# Shaping a minibinder against an HNH endonuclease

We start with a 67-residue minibinder, its three helices and their loops lying against a helical surface of an HNH endonuclease from Methanobrevibacter sp.

The target sequence: MKQSEIQQRKQALQNGNGFCPICHKPLTQVQGAHRIANKEMWRKKYGSWVIDSPVNMVIVDSLSCNNSVDVGSSYGKHLEIIADILISEYERMWGTVGIGYLADKLKAKYKELEK

The starting binder: MSREDVVERVANKLIERIEEYGTVLPEDVARELASRLVDAFESAKSFEELAELFEEAVDEVLEKFFQ

In silico complex, binder last:
């Protein structure tokens, strides 16, 4: 297992609550499942930062649950996951850039309108 | 899935996340920002470029809608 996958799995496990999000039972195993599949075609299209994101991995209890995580080839579902990655990792890594920037600007605009 | 369907899904995500920050993103503003975000995902060469494009979009769109 590559070092990047080890870190991805570790963080994804920490982001969870100890329960499998598919079967809703306490985790008895730690299986990492990619939401956007770990395939060269998707890595080439979206970049490694998407595929290797902890947000793109779900920790599940079984191989059966694992099969329910992959969103397939739906561009709309891929964009939803990329937006989740942007919100979760991007703001944390880059400070106020992104969704936090938008929120701050909106609050400032609303404050102006109060006057 | 059409581009409009994708834009709608992204807009709904933006609205949801902004509510978590304790403020409100109007639906028409969200849709415009979502459209700009879809374009940025399709053209940006790095995460840094994506962030720059989104911040530019925020400034432009909010200026348009909130004069």
């Amino acid at each position: 297992m590559k070092q990047s996958e080890i870190q991805q799995r570790k963080q994804a496990l920490q982001n969870g609550n100890g329960f499998c999000p598919i079967c809703h039972k306490p985790l008895t195993q730690v299986q990492g499942a990619h939401r956007i599949a770990n395939k060269e075609m998707w890595r080439k299209k979206y970049g490694s930062w998407v595929i290797d994101s902890p947000v793109n991995m779900v920790i599940v209890d079984s191989l059966s649950c694992n099969n329910s995580v992959d969103v397939g080839s739906s561009y709309g579902k891929h964009l939803e996951i990329i937006a989740d990655i942007l919100i979760s990792e991007y703001e944390r890594m880059w400070g106020t850039v992104g969704i936090g920037y938008l929120a701050d600007k909106l609050k400032a605009k609303y404050k102006e309108l109060e006057k | 899935m059409s581009r409009e369907d994708v834009v709608e899904r992204v807009a709904n995500k933006l609205i949801e996340r902004i509510e978590e920050y304790g403020t409100v993103l109007p639906e028409d503003v969200a849709r415009e920002l979502a459209s700009r975000l879809v374009d940025a995902f399709e053209s940006a060469k790095s995460f840094e470029e994506l962030a720059e494009l989104f911040e530019e979009a925020v400034d432009e769109v909010l200026e348009k809608f909130f004069q």

The binder's first helix runs from the target's Leu79 toward Ala103, its second covers Leu79, Ile82 and Leu86, and its third meets Tyr101 and Lys105. All the structures and outcomes here come from computation: plausible predictions, but untested by measurement. Each trial makes one or more swaps in the best design so far, which we call the template.

## I18V, K45S and E63D

Our first trial, I18V with K45S and E63D, ranks about level with the template, which stays. The shorter Val18 keeps the target's Leu102 but gives up Ala103 and Leu106. Asp63 gains a salt bridge to the target's Lys109, perhaps in compensation. Binder position 45 makes no steady contact either way.

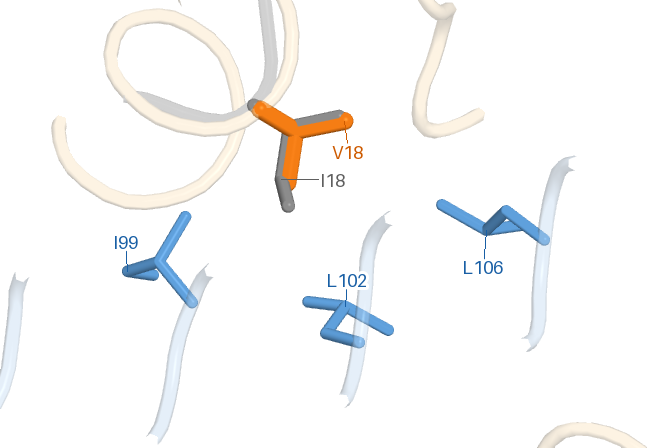
I18V beside the target's Ile99, Leu102 and Leu106, with the old side chain gray, the new one orange and target residues blue. Here and below, any dashes link polar atoms that lie close in one sampled model; the text follows the consensus of the predictions, so the two can differ.

## E48K and L62D

Together, E48K and L62D rank worse, and the model finds no convincing placement for the binder. Glu48 has no steady partner in the template, whereas Leu62 lies against the target's Lys105 and Leu106. Burying a charge there could be costly, though we cannot separate the two swaps.

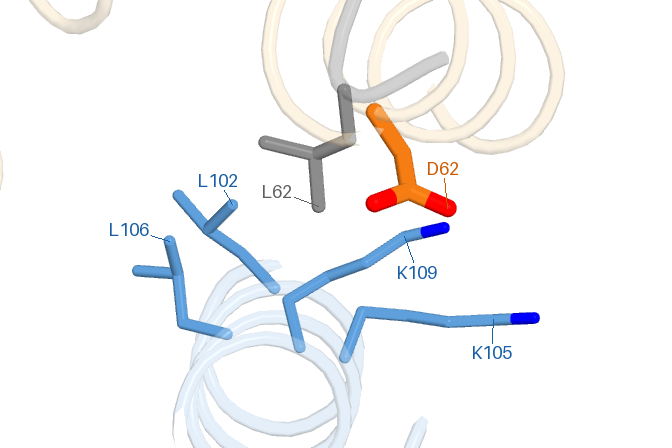
L62D with the target's Leu102, Lys105, Leu106 and Lys109.

## Y21R, L25F and V58A

The calculation disfavors Y21R, L25F and V58A, again leaving the pose uncertain. In the template, Tyr21 covers the target's Ile99, Gly100 and Ala103, while Leu25 and Val58 share Leu102. Changing charge and size around one largely hydrophobic patch may spoil the fit.

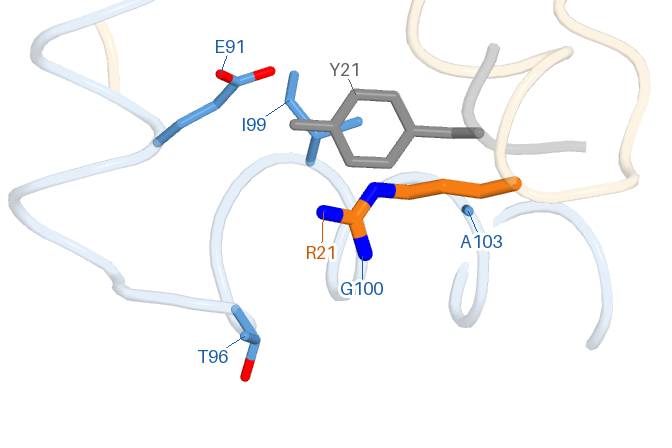
Y21R with the target's Glu91, Thr96, Ile99, Gly100 and Ala103.

## F47P

F47P leaves the ranking essentially unchanged and is set aside. Phe47 touches the target's Met93 and Trp94; proline keeps Met93 and trades Trp94 for Trp49. This loop position apparently does not need an aromatic ring.

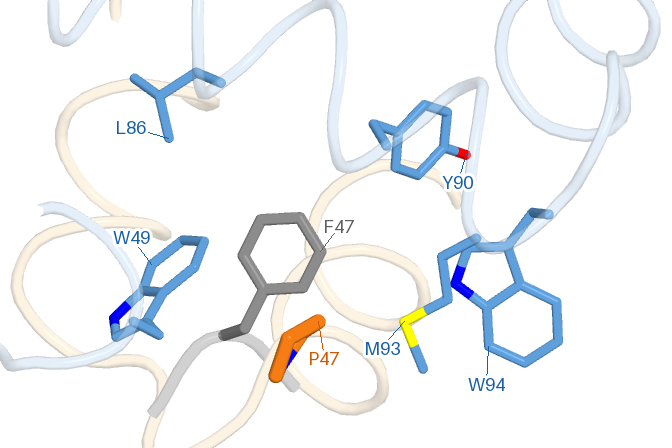
F47P among the target's Trp49, Leu86, Tyr90, Met93 and Trp94.

## F54R

With F54R, the modelled interface improves, and we have a new template. Phe54 rests on the target's Gly98, whereas arginine lays its long side chain against Trp94. Farther away, the binder's Met1 gains the target's Tyr46 and Ile82, and Asp5 hydrogen-bonds to Tyr75, although Val58 loses Lys105. The benefit may lie in how the whole binder settles.

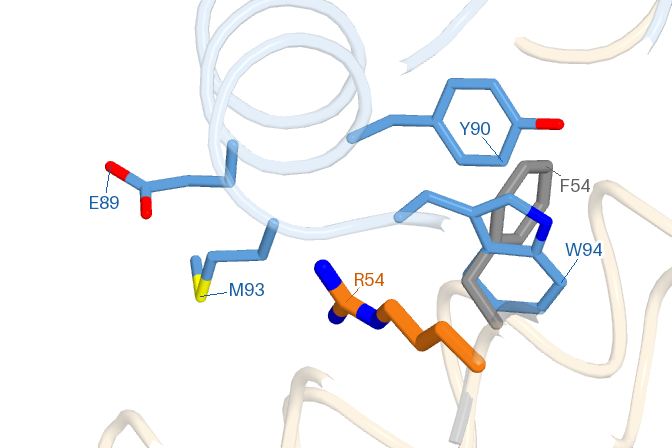
F54R near the target's Glu89, Tyr90, Met93 and Trp94.

## V6L, F41Y and A51G

The combination of V6L, F41Y and A51G is predicted to bind better, and all three carry forward. Val6 only grazes the target; the longer leucine nestles against its Leu79, Ile82, Ala83 and Leu86. Tyr41 keeps the target's Trp49 and Leu86, trades Glu89 for Val50, and adds a hydrogen bond to the backbone of Tyr46. Gly51 largely lets go of the target's Met93. Fuller packing and an anchored hydroxyl are plausible reasons, but neither is tested alone.

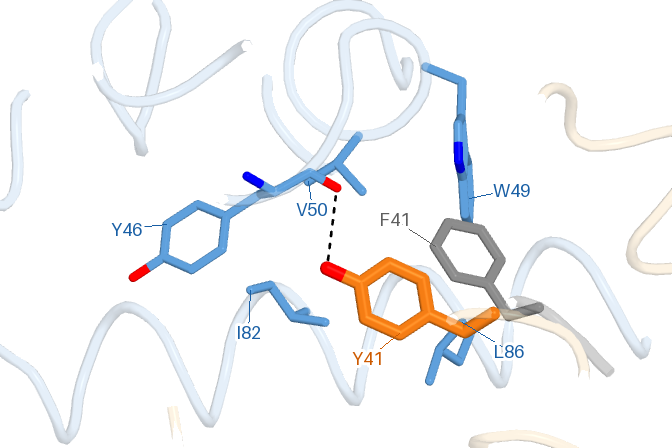
F41Y with the target's Tyr46, Trp49, Val50, Ile82 and Leu86.

## K13W, L37I and R54Y

Next, K13W, L37I and R54Y rank far worse. In this template, Lys13 forms salt bridges with the target's Glu80 and Asp84. Tryptophan loses both, reaching instead to Tyr90, Glu91 and Ile99. Ile37 loosens its hold on the target's Tyr90, while Tyr54 engages Tyr90 and Gly98. The pose shifts, and the binder's Met1 loses Tyr46, Tyr75 and His78. The new contacts seem a poor exchange for the old.

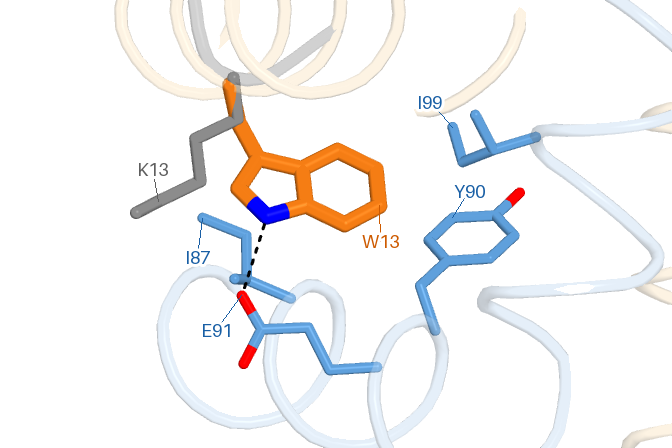
K13W with the target's Ile87, Tyr90, Glu91 and Ile99.

## K13L and R17E

K13L with R17E is computed to be strongly unfavorable, and no reliable pose emerges. Leucine cannot replace the salt bridges from Lys13 to the target's Glu80 and Asp84, and glutamate puts a like charge where Arg17 pairs with Glu91. We can infer that this acidic stretch prefers positive partners.

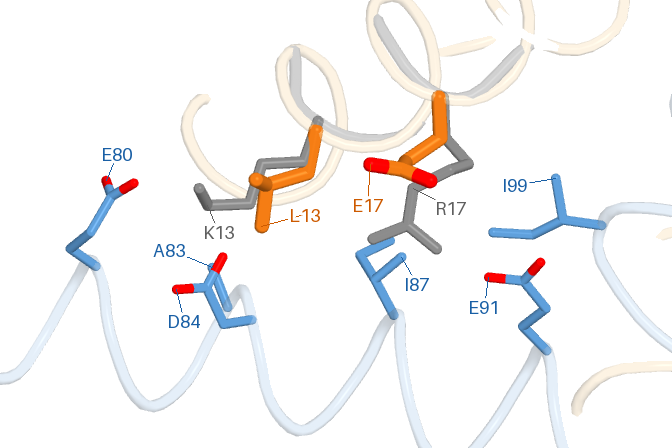
K13L and R17E with the target's Glu80, Ala83, Asp84, Ile87, Glu91 and Ile99.

## D5S, R9Q and R54L

The modelled interface deteriorates with D5S, R9Q and R54L. Ser5 loses the hydrogen bond to the target's Tyr75, and neutral Gln9 gives up the salt bridge to Glu80, as does the binder's unchanged Lys13. Leu54 finds the target's Tyr90, but that apparently cannot offset a looser first helix.

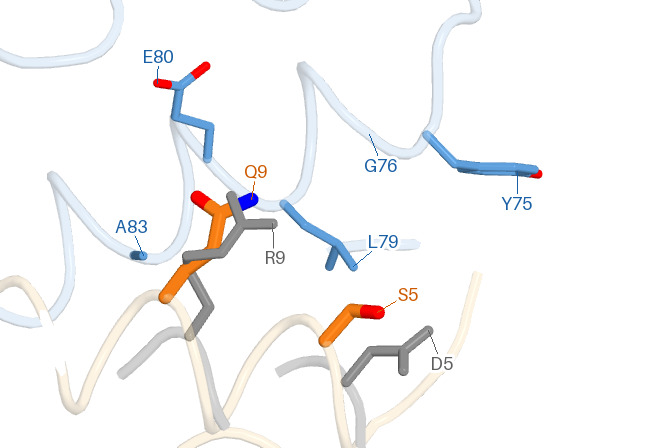
R9Q and D5S with the target's Tyr75, Gly76, Leu79, Glu80 and Ala83.

## L6P, Y21F and L50G

L6P, Y21F and L50G rank far worse, with no dependable pose to inspect. Proline may disrupt the helix where Leu6 meets the target's Leu79 and Ile82, and glycine removes the side chain covering Trp49 and Leu86. Phe21 retains the ring that lies over the target's Ile99 in the template, so it looks the mildest swap, though its own effect is unknown.

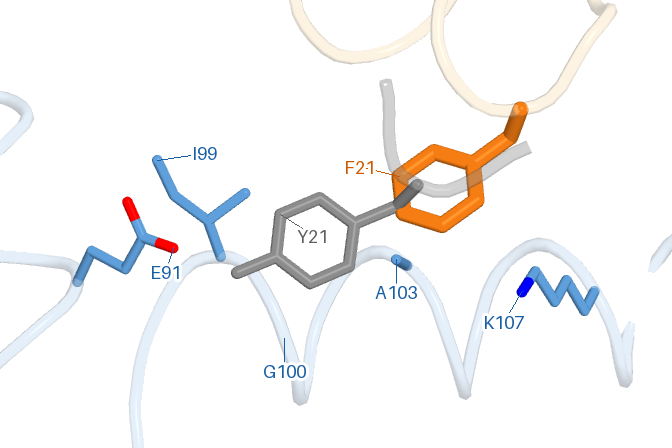
Y21F with the target's Glu91, Ile99, Gly100, Ala103 and Lys107.

## V58I

V58I makes little difference to the ranking, so valine stays. Both side chains sit against the target's Tyr101 and Leu102, and the extra carbon finds no new partner.

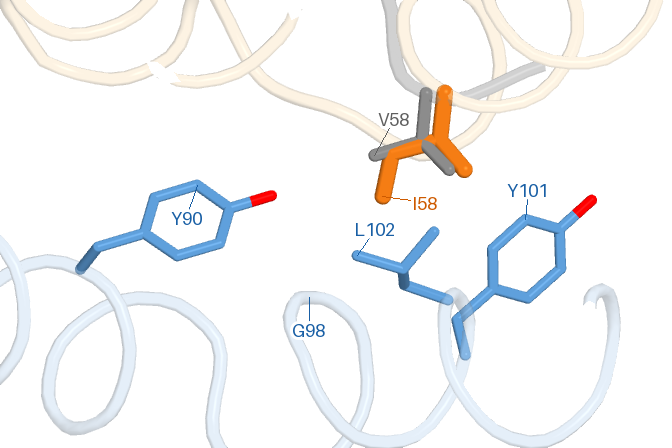
V58I with the target's Tyr90, Gly98, Tyr101 and Leu102.

## T23V and F47P

The calculation favors T23V with F47P, and the pair enters the template. Val23 keeps the target's Leu106 and Lys107 and exchanges Ala103 for Tyr110, a setting that suits a methyl in place of a hydroxyl. Pro47 keeps the target's Glu89 and trades Met93 for Trp49, to which the binder's Ala44 now makes a backbone hydrogen bond. F47P alone was neutral, but on an older template, so we cannot simply credit valine.

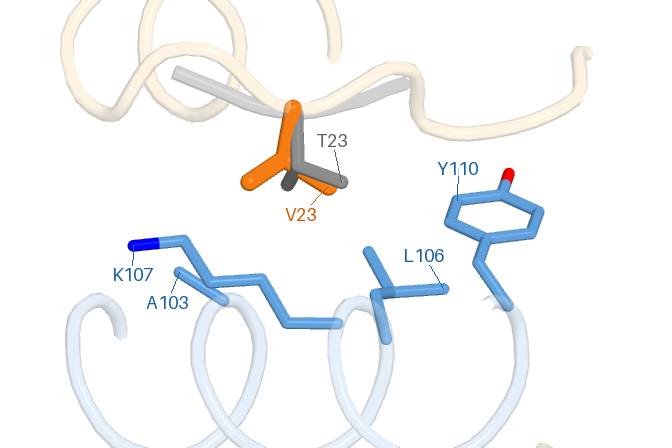
T23V with the target's Ala103, Leu106, Lys107 and Tyr110.

## E48N

E48N is computed to be roughly neutral and is not kept. Asparagine stays against the target's Met93 but loses the salt bridge that Glu48 now makes with Arg92, suggesting that this pair contributes little.

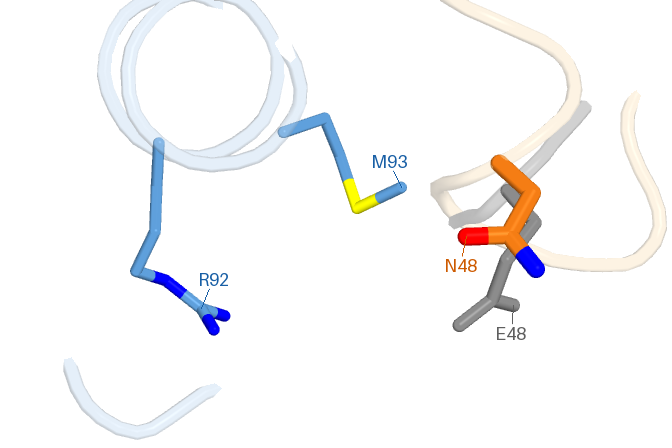
E48N beside the target's Arg92 and Met93.

## V24M and F66M

With V24M and F66M, the ranking hardly moves, and the template stands. Binder position 24 hydrogen-bonds to the target's Tyr110 through the backbone, which survives the swap. Met66 loses the target's Leu113 but still covers Leu106, Lys109 and Tyr110.

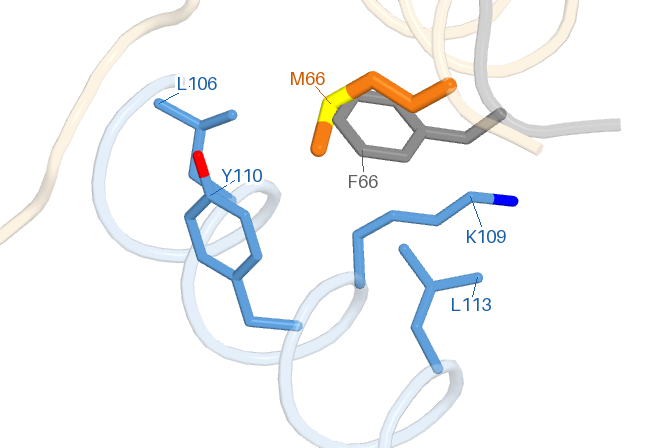
F66M with the target's Leu106, Lys109, Tyr110 and Leu113.

## L53V

L53V ranks much like the template, and we keep leucine. Valine still touches the target's Tyr90, and losing the backbone hydrogen bond to it has no evident cost.

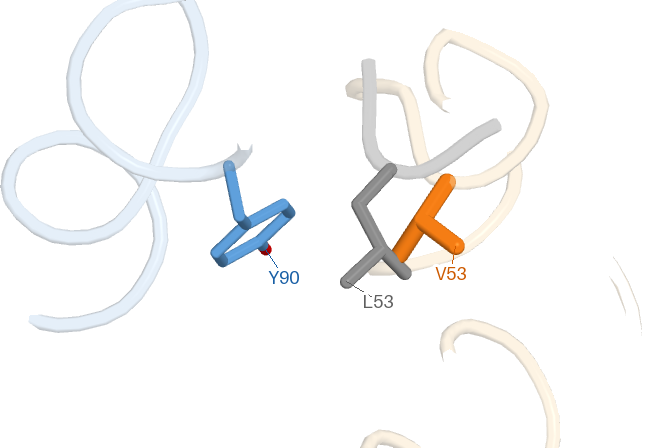
L53V beside the target's Tyr90.

## R17K and F66M

R17K with F66M is predicted to bind about as well, so neither is adopted. Lys17 preserves the salt bridge to the target's Glu91 and adds contact with Ile87, so either positive side chain seems to serve. Met66 again loses the target's Leu113, this time gaining a backbone hydrogen bond to Lys109.

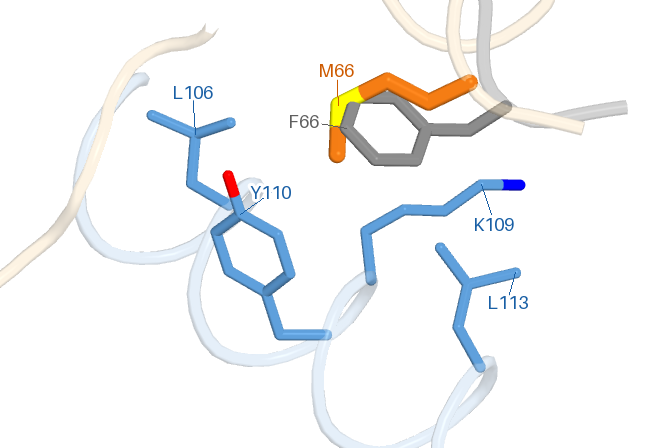
F66M against the target's Leu106, Lys109, Tyr110 and Leu113.

## D5Y, V23S and R54M

The calculation shows no clear preference for D5Y, V23S and R54M over the template, which remains. Tyr5 loses the hydrogen bond to the target's Tyr75, and Ser23 retains only Lys107. Met54 leaves the target's Trp94 to spread across Leu86, Glu89, Tyr90 and Met93. Gains and losses may be cancelling.

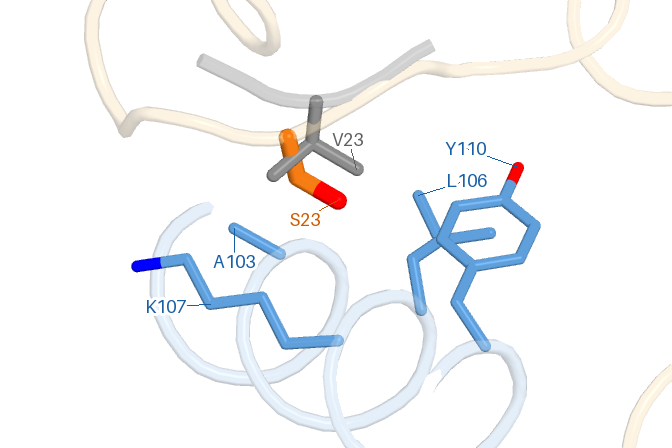
V23S with the target's Ala103, Leu106, Lys107 and Tyr110.

## L50Y

L50Y also ranks about the same and is not retained. Tyrosine keeps the target's Trp49 and Leu86, loses Glu89, and hydrogen-bonds to the backbone of Leu86. Meanwhile, the binder's Arg17 loses its salt bridge to Glu91, perhaps offsetting the gain.

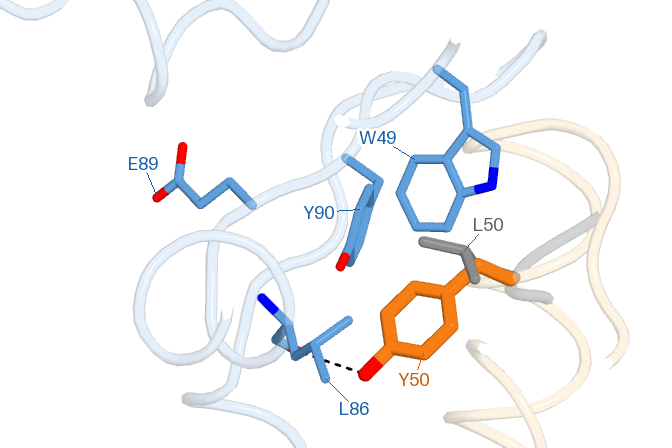
L50Y with the target's Trp49, Leu86, Glu89 and Tyr90.

## What this target wants from a binder

The best design carries V6L, T23V, F41Y, F47P, A51G and F54R. It ranks far better than the start, and its interface is predicted with confidence.

Its sequence: MSREDLVERVANKLIERIEEYGVVLPEDVARELASRLVDAYESAKSPEELGELREEAVDEVLEKFFQ

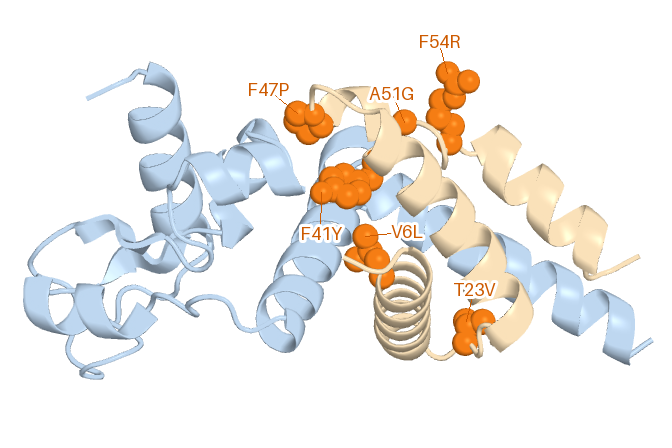
The whole final complex, with the target pale blue, the binder pale orange and side chains that differ from the start as orange spheres.

The predictions favor well-fitted hydrophobic coverage of two patches. On the target's Trp49, Leu79, Ile82 and Leu86, the binder uses Leu6, a large side chain at 50, and Tyr41, whose hydroxyl reaches the backbone of Tyr46. From the target's Ile99 to Tyr110, it uses Ile18, Tyr21, Val23, Leu25, Val58, Leu62 and phenylalanine or methionine at 66.

Between these patches, the calculation favors positive side chains at binder positions 9, 13 and 17, facing the target's Glu80, Asp84 and Glu91. At binder position 54, arginine is favored over phenylalanine, although methionine is tolerated alongside other swaps.

The warnings all come from combined swaps, so they are less certain. The predictions disfavor removing or reversing those positive charges, putting charge into the hydrophobic contacts, placing proline in the first helix, and shrinking the side chains at binder positions 50 and 58.